The target is lipoxygenase homology domain-containing protein 1-like from Physella acuta.

Target sequence: MSITSFFGLLCALLLFQSGFAELMDYKIRVRTGTVKSAGTDASIFIIMHGNRGSTDRIPLRDPDGRRFERGSLDYFTGTTEFIGQLKSITIGHNNGGWQAGWFLEDVRIGLYQHNTFHQFAYYEYQINWNNWIAGDELDGTIVKTIPARYYVE

Starting nanobody binder, numbered sequentially along the chain: QVQLQESGGGLVQPGGSLRLSCAASGRISSLSPMSWFRQAPGKEREFVATAASNGTITFYADSVQGRFTVSRDNAKNTVYLQMNSLKPEDTAVYYCAILRTKGFFNRDYYWGQGTQVTVSS

Predicted complex (target, then binder):
């Protein structure tokens, strides 16, 4: 076995192991507060932290410019690698400048068995904040890491 | 209509074990999570464990991880909670719950009546 063939085989094995990691589907609901100037035009992202790993940064896209307005409920869906039980999230924005911040009330997250069309959750989670996602930074990324709790009605 | 009946609670010494069972009557999906919650006097109801994905995926509260095991018999619509190395802090009423899918996010559970677990010397 040549060195090139050996490294190629090893890389393929590692990729197959990583590439076949169990997937999960998610639904995310973000509630922006109703206080004056609560909304934002910033680029928002989330990282979900589980007991079996964390997601990459997931952009919460606003293609029509109507999301993250004062008092809005915004909904996002997608698929990512399985992270086990959700423990916390990091939520933040990377738009510097004169923005005062973003008043986040809460986030609700459902994690679902892959390809079940969101019918069968692993579990659902509530993340309460009820405060600004803001700071003194005029050109930096502002982030908060917030514990998740199991959603119980 | 789904009805849930817990059994297996009782009085046990610290370090002891108990096995709780919860049988569901009525129609449920085998994919619906079956969960255990508990409530001690004067405290909020808290999550203990869940069996999702036909029992192949399990979640645990940190306080019980490594001591409790949740399992599921889908043919009998029954969830079990094996509780080992019990501590006085585990004293509570234990509730079985089945997640009922509703709308965009699940908002409801079917709840059992609860079974008392008391860990005392």
């Amino acid at each position: 076995m040549s060195i090139t063939s050996f490294f190629g085989l090893l890389c393929a094995l590692l990729l197959f192991q990583s590439g076949f990691a169990e997937l999960m589907d998610y639904k995310i609901r973000v509630r922006t507060g109703t206080v004056k100037s609560a909304g934002t035009d910033a680029s928002i992202f989330i990282i979900m932290h589980g007991n079996r790993g964390s997601t990459d940064r997931i952009p919460l896209r606003d293609p029509d410019g109507r999301r993250f307005e004062r008092g809005s409920l915004d909904y996002f869906t997608g698929t990512t690698e399985f992270i086990g039980q959700l423990k916390s999230i990091t939520i933040g924005h990377n738009n510097g400048g004169w923005q005062a911040g973003w008043f986040l009330e809460d986030v609700r997250i459902g994690l679902y068995q892959h390809n079940t069309f969101h019918q069968f959750a692993y579990y659902e989670y509530q993340i309460n904040w009820n405060n600004w996602i803001a700071g003194d930074e005029l050109d930096g990324t502002i982030v908060k890491t917030i514990p998740a709790r199991y959603y119980v009605e | 209509q789904v009805q849930l009946q817990e059994s297996g609670g009782g009085l046990v010494q610290p370090g002891g074990s108990l096995r709780l069972s919860c049988a569901a009557s009525g129609r449920i999906s085998s994919l619906s999570p079956m969960s255990w919650f508990r409530q001690a006097p004067g405290k909020e109801r808290e999550f203990v464990a869940t069996a999702a994905s036909n029992g192949t995926i399990t979640f645990y509260a940190d306080s019980v991880q490594g001591r409790f095991t949740v399992s599921r018999d889908n043919a009998k619509n029954t969830v079990y909670l094996q509780m080992n190395s019990l501590k006085p802090e585990d004293t509570a009423v234990y509730y079985c719950a089945i997640l009922r899918t509703k709308g965009f996010f699940n908002r409801d559970y079917y709840w059992g009546q609860g079974t008392q677990v008391t860990v005392s010397s």

All structures and binding effects described here are computed predictions that only experiments could confirm.

In the first trial, the binder substitutions F104→W + Y109→R come out ahead in the prediction. Both lie in CDR3. Tryptophan keeps the phenylalanine's contacts with target K27 and Y75, and its larger ring also reaches F76 and T77. Arginine gives up the tyrosine's hydrogen bond to target Y123 and only skims the surface. The broader aromatic contact may outweigh that loss, although the substitutions are not tested separately. This variant becomes the current lead.

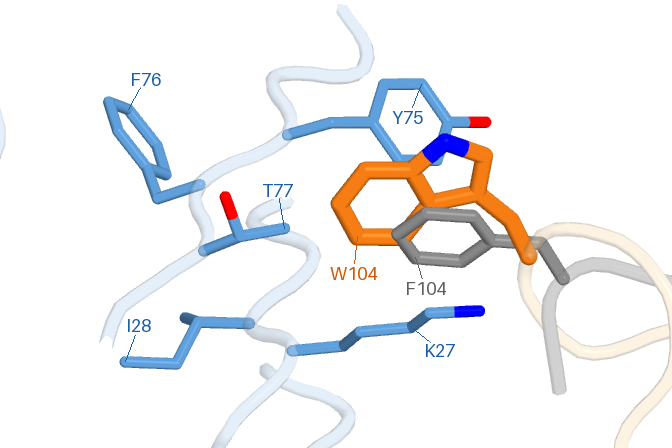
F104→W beside target K27, Y75, F76 and T77, with the old side chain gray, the new one orange and target residues blue. Each close-up shows one of several predicted models, with close polar atoms joined by dashes; only those that persist from model to model count as bonds in the text.

With S53→Y + F105→P, the modelled interaction gets much weaker, and no reliable pose emerges. In the current lead, S53 in CDR2 hydrogen-bonds to target Q113, while F105 in CDR3 rests against target K27, R29, R108 and I109. Proline removes the aromatic ring and constrains the backbone, and tyrosine adds considerable bulk, so either could disrupt the fit.

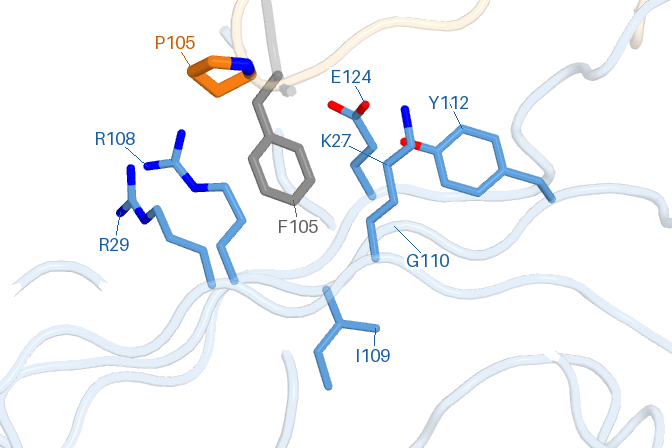
F105→P with target K27, R29, R108, I109 and E124.

F105→Y + R109→F falls behind in the prediction. F109 gains a contact with target V152, but Y105 holds none of the phenylalanine's contacts steadily, and neighbouring W104 loses target F76. Tyrosine differs only by a hydroxyl, which suggests that the site around binder position 105 has little room for an added polar group.

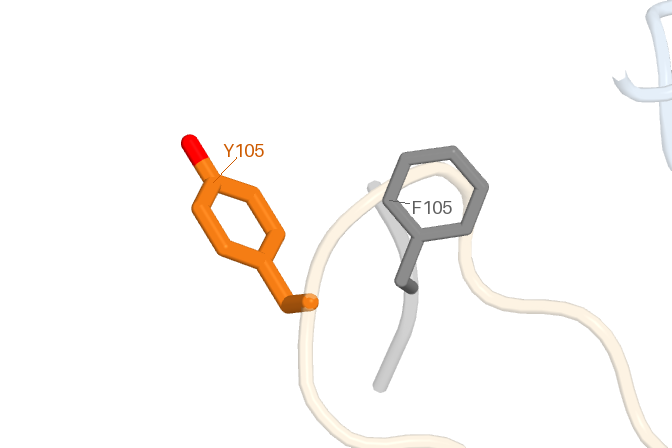
F105→Y with the old binder laid onto the new pose and no target residue near enough to draw.

P33→N + I57→N makes the modelled interaction much stronger. Proline in CDR1 and isoleucine in CDR2 lie against target F120 and Y122, respectively. In their place, N33 hydrogen-bonds to target Y150 and the backbone of Y122, and N57 to target Q113. The pose shifts, bringing binder A52 against target Y123 and letting binder S53 bond to the backbone of target F120. Small amides appear to suit these polar partners, though the gain may reflect the whole rearrangement. Both substitutions are carried forward.

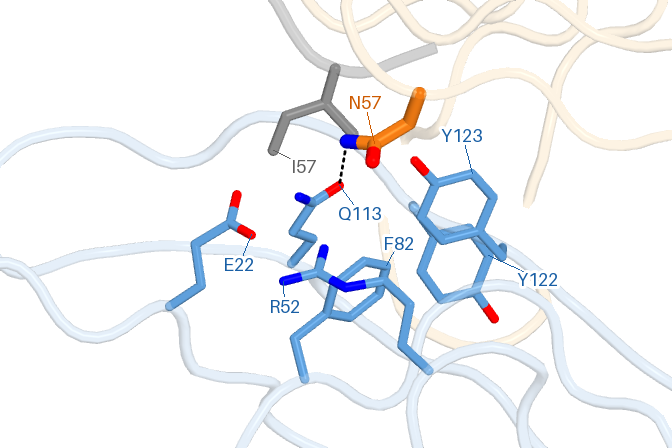
I57→N among target F82, Q113, Y122 and Y123.

The next trial, S53→G + W104→L, comes out far behind in the prediction. Glycine has no hydroxyl to bond to the backbone of target F120. In the current lead's shifted pose, W104 spans target D25, Y26, K27, G110, Y112 and Y122, and the smaller leucine no longer reaches D25 or Y26. The salt bridge from binder D62 to target K87 also disappears, so the damage may extend beyond the substituted sites.

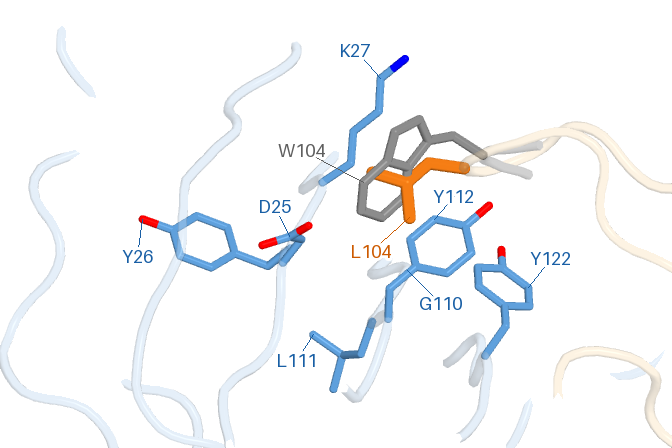
W104→L with target D25, Y26, K27, Y112 and Y122.

For T101→R + F105→I, the modelled interaction is far weaker, and the binder cannot be placed with confidence. T101 in CDR3 normally sits against target Y112 and Y122, where a long, charged arginine may not fit. Branched isoleucine probably cannot reproduce the flat surface that F105 offers to the long side chains of target K27, R29 and R108.

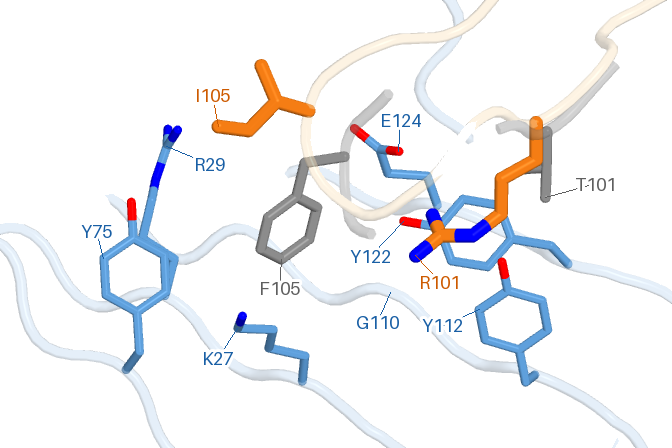
T101→R + F105→I laid onto the earlier pose, near target K27, R29, Y112 and Y122.

T50→S + S53→R, both in CDR2, drops well behind the current lead in the prediction. Position 50 only grazes target Y150 with either side chain. Arginine at 53 loses the serine's hydrogen bond to the backbone of target F120 and finds no stable replacement, while binder L31 parts from target Q119. The contacts point toward position 53, without isolating it.

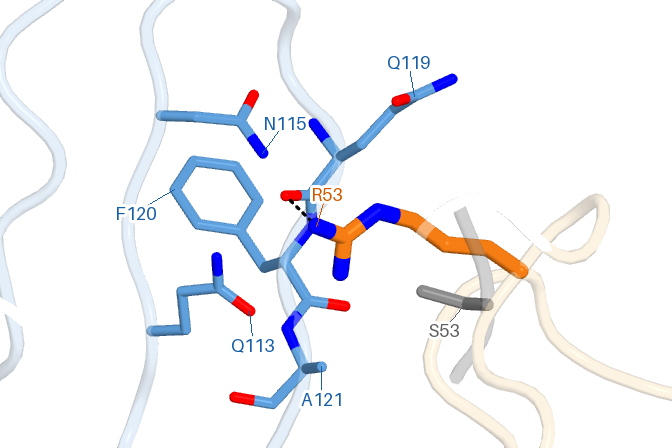
S53→R near target Q113, Q119, F120 and A121.

S35→D + T50→I leaves the modelled interaction about as strong as before. Both original residues make only marginal contact with target Y150, whereas D35 in CDR1 hydrogen-bonds to it and I50 leans against it. Elsewhere, binder L99 loses that tyrosine, and binder R107 loses its bond to the backbone of target Y151 and approaches the like-charged target R108. Gains and losses plausibly cancel, and the current lead is retained.

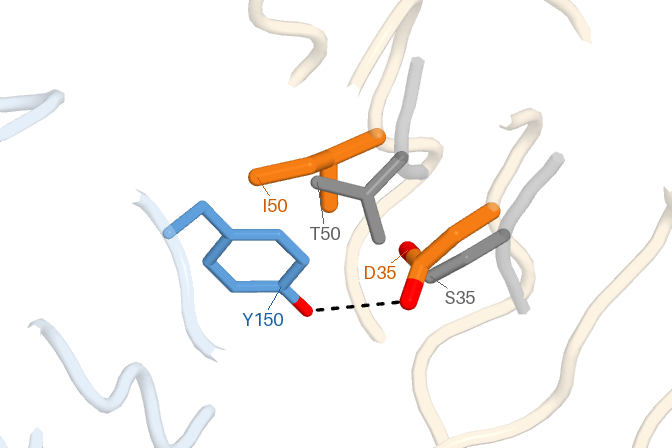
S35→D + T50→I beside target Y150.

After L31→I + F59→A, the modelled interaction weakens sharply. In CDR1, isoleucine keeps target Q119 and trades F120 for Y112. In CDR2, F59 covers target G84, Q85 and Y123, but alanine reaches only Q85, and binder A52 also loses Y123. Uncovering this target tyrosine is a likely cost, since a methyl group replaces little of an aromatic ring.

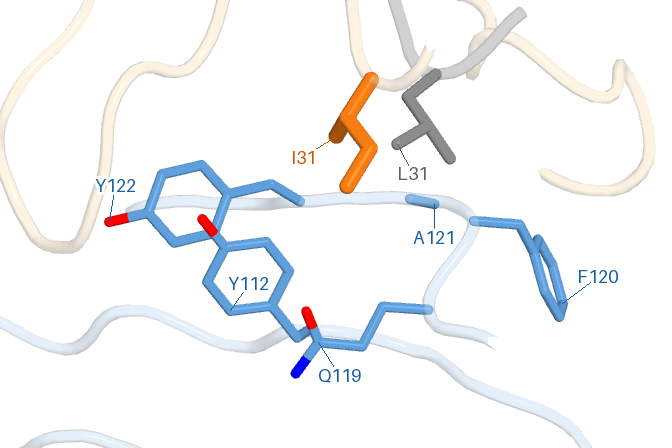
L31→I with target Y112, Q119 and F120.

N57→L + R107→H comes out behind in the prediction. Leucine exchanges the hydrogen bond to target Q113 for nonpolar contact with F82 and Y123. In CDR3, histidine hydrogen-bonds to target E124 but lacks the arginine's salt bridge to it and its bond to the Y151 backbone. Binder N33 and S53 also lose hydrogen bonds, so the added hydrophobic contact may not compensate for a thinner polar network.

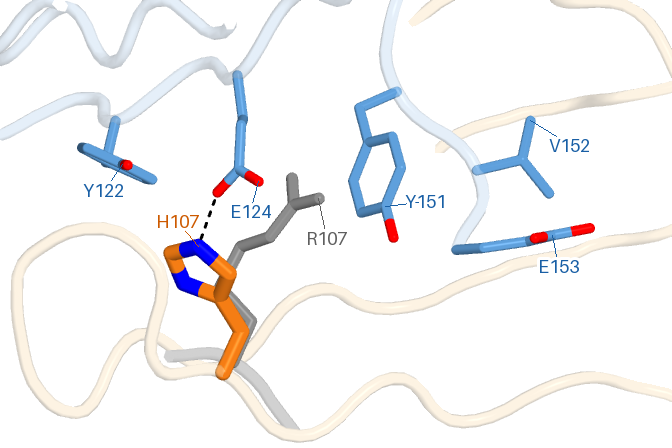
R107→H near target Y122, E124 and Y151.

A52→N + G103→S gives a much weaker modelled interaction, with no dependable pose. In the current lead, A52 touches target Y123, and G103 in CDR3 lies at the edge of target Y112 and Y122. Asparagine could crowd the first site, or serine could restrict a loop shape that needs glycine, but there are no new contacts to test either idea.

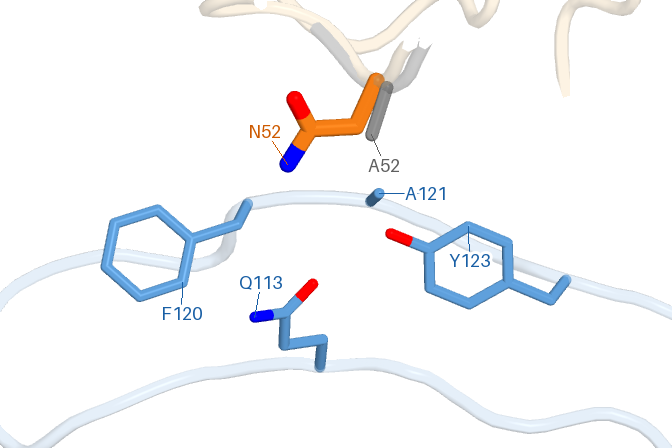
A52→N laid onto the earlier pose, with target Q113, F120, A121 and Y123.

S35→Y + F59→T ends far behind in the prediction, and the complex has no trustworthy arrangement. Threonine removes the ring that covers target G84, Q85 and Y123, while tyrosine introduces a large ring where serine just brushes target Y150. Lost coverage and new crowding are both possible causes.

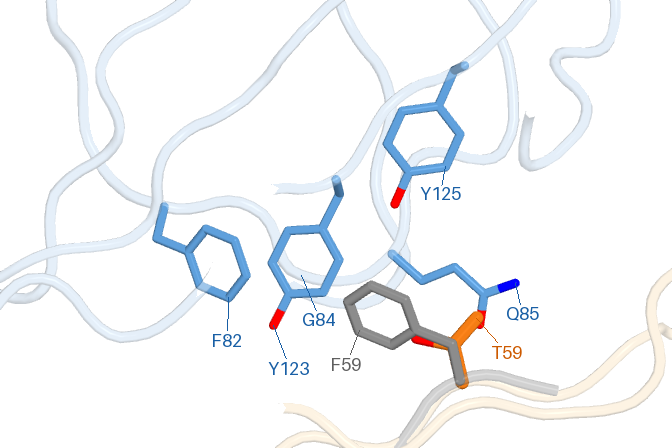
F59→T laid onto the earlier pose, with target G84, Q85 and Y123.

With T50→L + R107→Q, the modelled interaction gets stronger. Where threonine hardly reaches target Y150, leucine settles against both Y123 and Y150, and binder F37 also gains Y150, although binder N33 loses its bond to it. Glutamine stays against target Y122 and replaces the salt bridge to E124 with a hydrogen bond. New bonds link binder N54 to target Q113 and the backbone of binder Y60 to target K87. Better nonpolar filling near the tyrosines may explain the gain, but neither substitution can be credited alone. The pair joins the current lead.

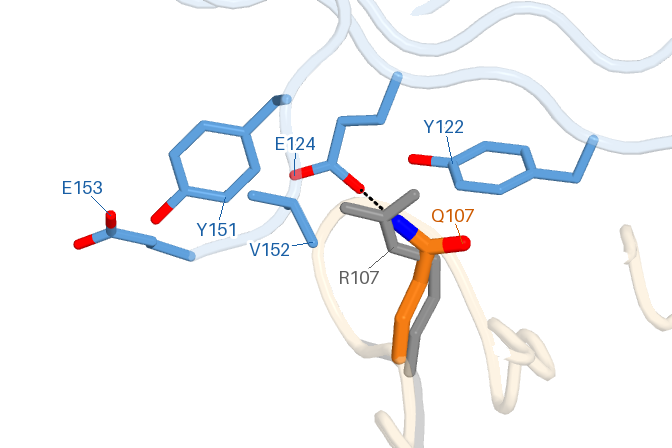
R107→Q beside target Y122, E124 and Y151.

The prediction puts F59→V + G103→T far behind. Valine keeps target Q85 and Y123 but falls short of G84, and threonine makes no lasting contact where glycine skirts target Y112 and Y122. Binder Y60 loses its bond to target K87, and binder L99 and R109 both leave target V152, suggesting that the local changes loosen other parts of the interface.

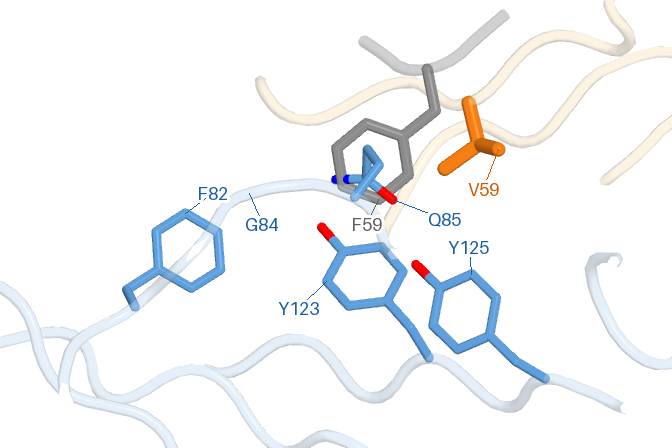
F59→V with target G84, Q85 and Y123.

A52→L + Q107→D greatly weakens the modelled interaction. Alanine's contact with target Y123 and glutamine's contacts with target Y122 and E124 vanish, and neither new residue finds a steady partner. The pose shifts, pulling binder L50 off target Y123 and Y150. Leucine may be too large for position 52, and aspartate may be repelled by target E124.

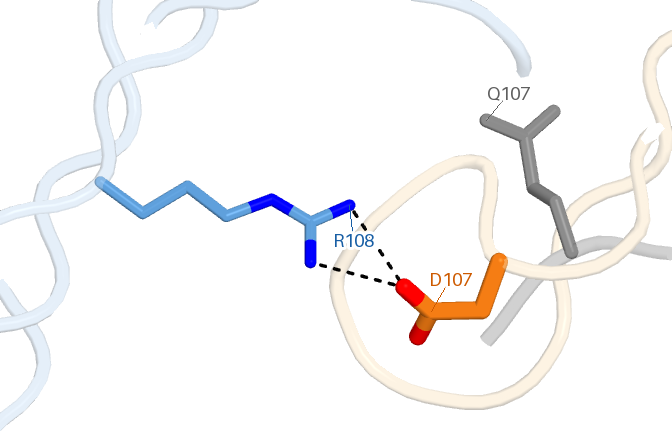
Q107→D near target R108, with the old binder laid onto the new pose.

F59→I + W104→M trails the current lead by a wide margin in the prediction. Isoleucine keeps target Q85 and Y123 and trades G84 for Y150, while methionine touches the same target residues as tryptophan. Binder Y60 again loses target K87, and binder L99 and R109 lose target V152. The local contacts do not explain so large a drop, though rigid aromatic rings may fill these sites more closely.

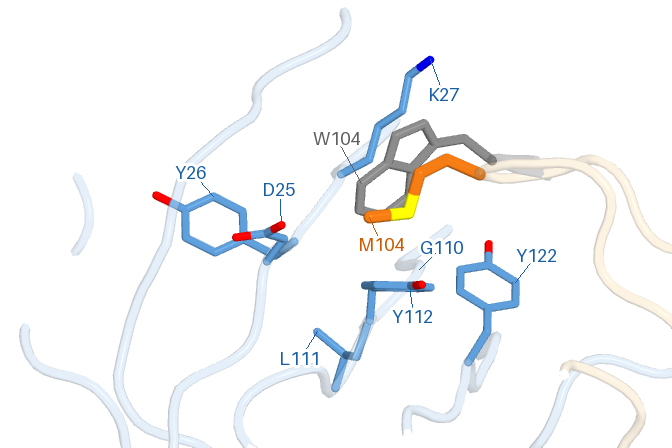
W104→M among target D25, Y26, K27, Y112 and Y122.

With G103→E + F105→W, the modelled interaction becomes far weaker. Glutamate, like the glycine it replaces, makes only glancing contact, now with target K27. Tryptophan keeps target R29, R108, I109 and E124 and adds G110, but loses K27, Y75 and the backbone hydrogen bond to Y122. The binder shifts, and its N33 loses the bond to the backbone of target Y122. The added bulk in CDR3 may force this repositioning.

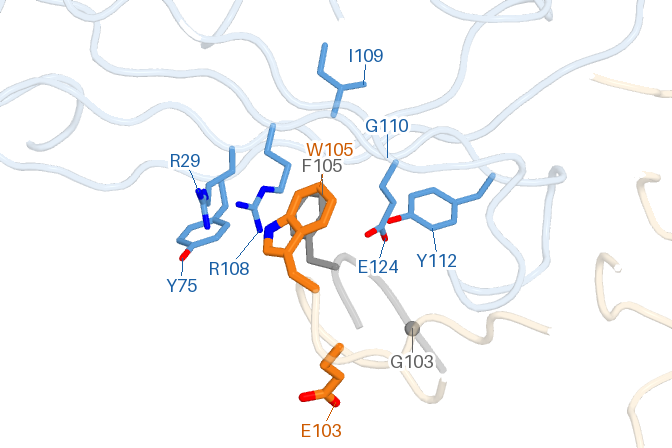
G103→E + F105→W with target R29, Y75, R108, I109 and E124.

T56→I + F105→L comes out far behind in the prediction and yields no reliable pose. T56 in CDR2 only brushes target Q113, whereas F105 is extensively engaged around target K27, R29 and R108. Loss of the ring is the likelier cause, consistent with the other replacements at position 105, although each of those also accompanies a second substitution.

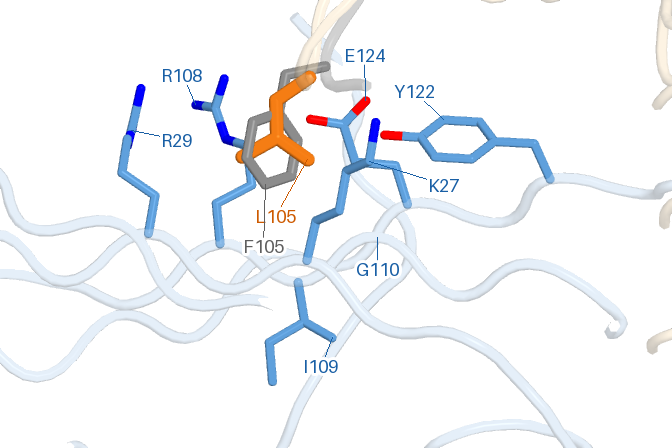
F105→L with target K27, R29, R108, Y122 and E124.

The best design overall is the one reached with T50→L + R107→Q. It carries P33→N + T50→L + I57→N + F104→W + R107→Q + Y109→R, has a confidently modelled interface and comes out far ahead of the starting nanobody in the prediction.

Final sequence: QVQLQESGGGLVQPGGSLRLSCAASGRISSLSNMSWFRQAPGKEREFVALAASNGTNTFYADSVQGRFTVSRDNAKNTVYLQMNSLKPEDTAVYYCAILRTKGWFNQDRYWGQGTQVTVSS

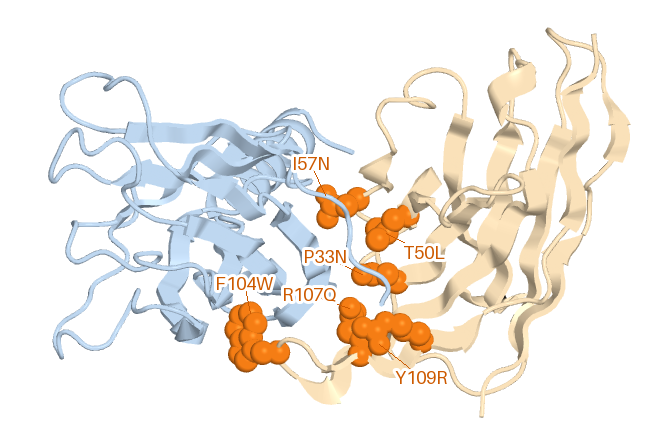
The whole final complex, with the target pale blue, the binder pale orange and side chains that differ from the start as orange spheres.

Against this target, the predictions favor aromatic anchors at binder positions 59, 104 and 105. F59 covers target G84, Q85 and Y123. W104 spans the surface from target D25 and K27 to Y112 and Y122, and F105 sits among target K27, R29, Y75, R108, I109 and E124. Nonpolar side chains also suit the patch formed by target Y123, Y150 and V152, which binder L50, A52 and L99 share with framework residues F37, F47 and W111.

Around these anchors, the predictions favor neutral hydrogen-bonding residues: binder N33 and S53 for the backbone of target Y122 and F120, binder N54 and N57 for target Q113, binder T101 for target Y112, and binder Q107 for target E124, where a salt bridge appears unnecessary. Binder R109 bonds to the backbone at the end of the target chain, and framework E44 and D62 form salt bridges with target R149 and K87.

The changes to avoid in the binder are replacing F105, even with another aromatic residue, removing the rings at 59 or 104, enlarging A52 or G103, giving up the serine at 53, and placing an acid at 107 near target E124. Because every trial pairs two substitutions, these preferences remain inferences about individual positions, best supported at 59, 103 and 105, where several different replacements all accompany weaker predicted binding.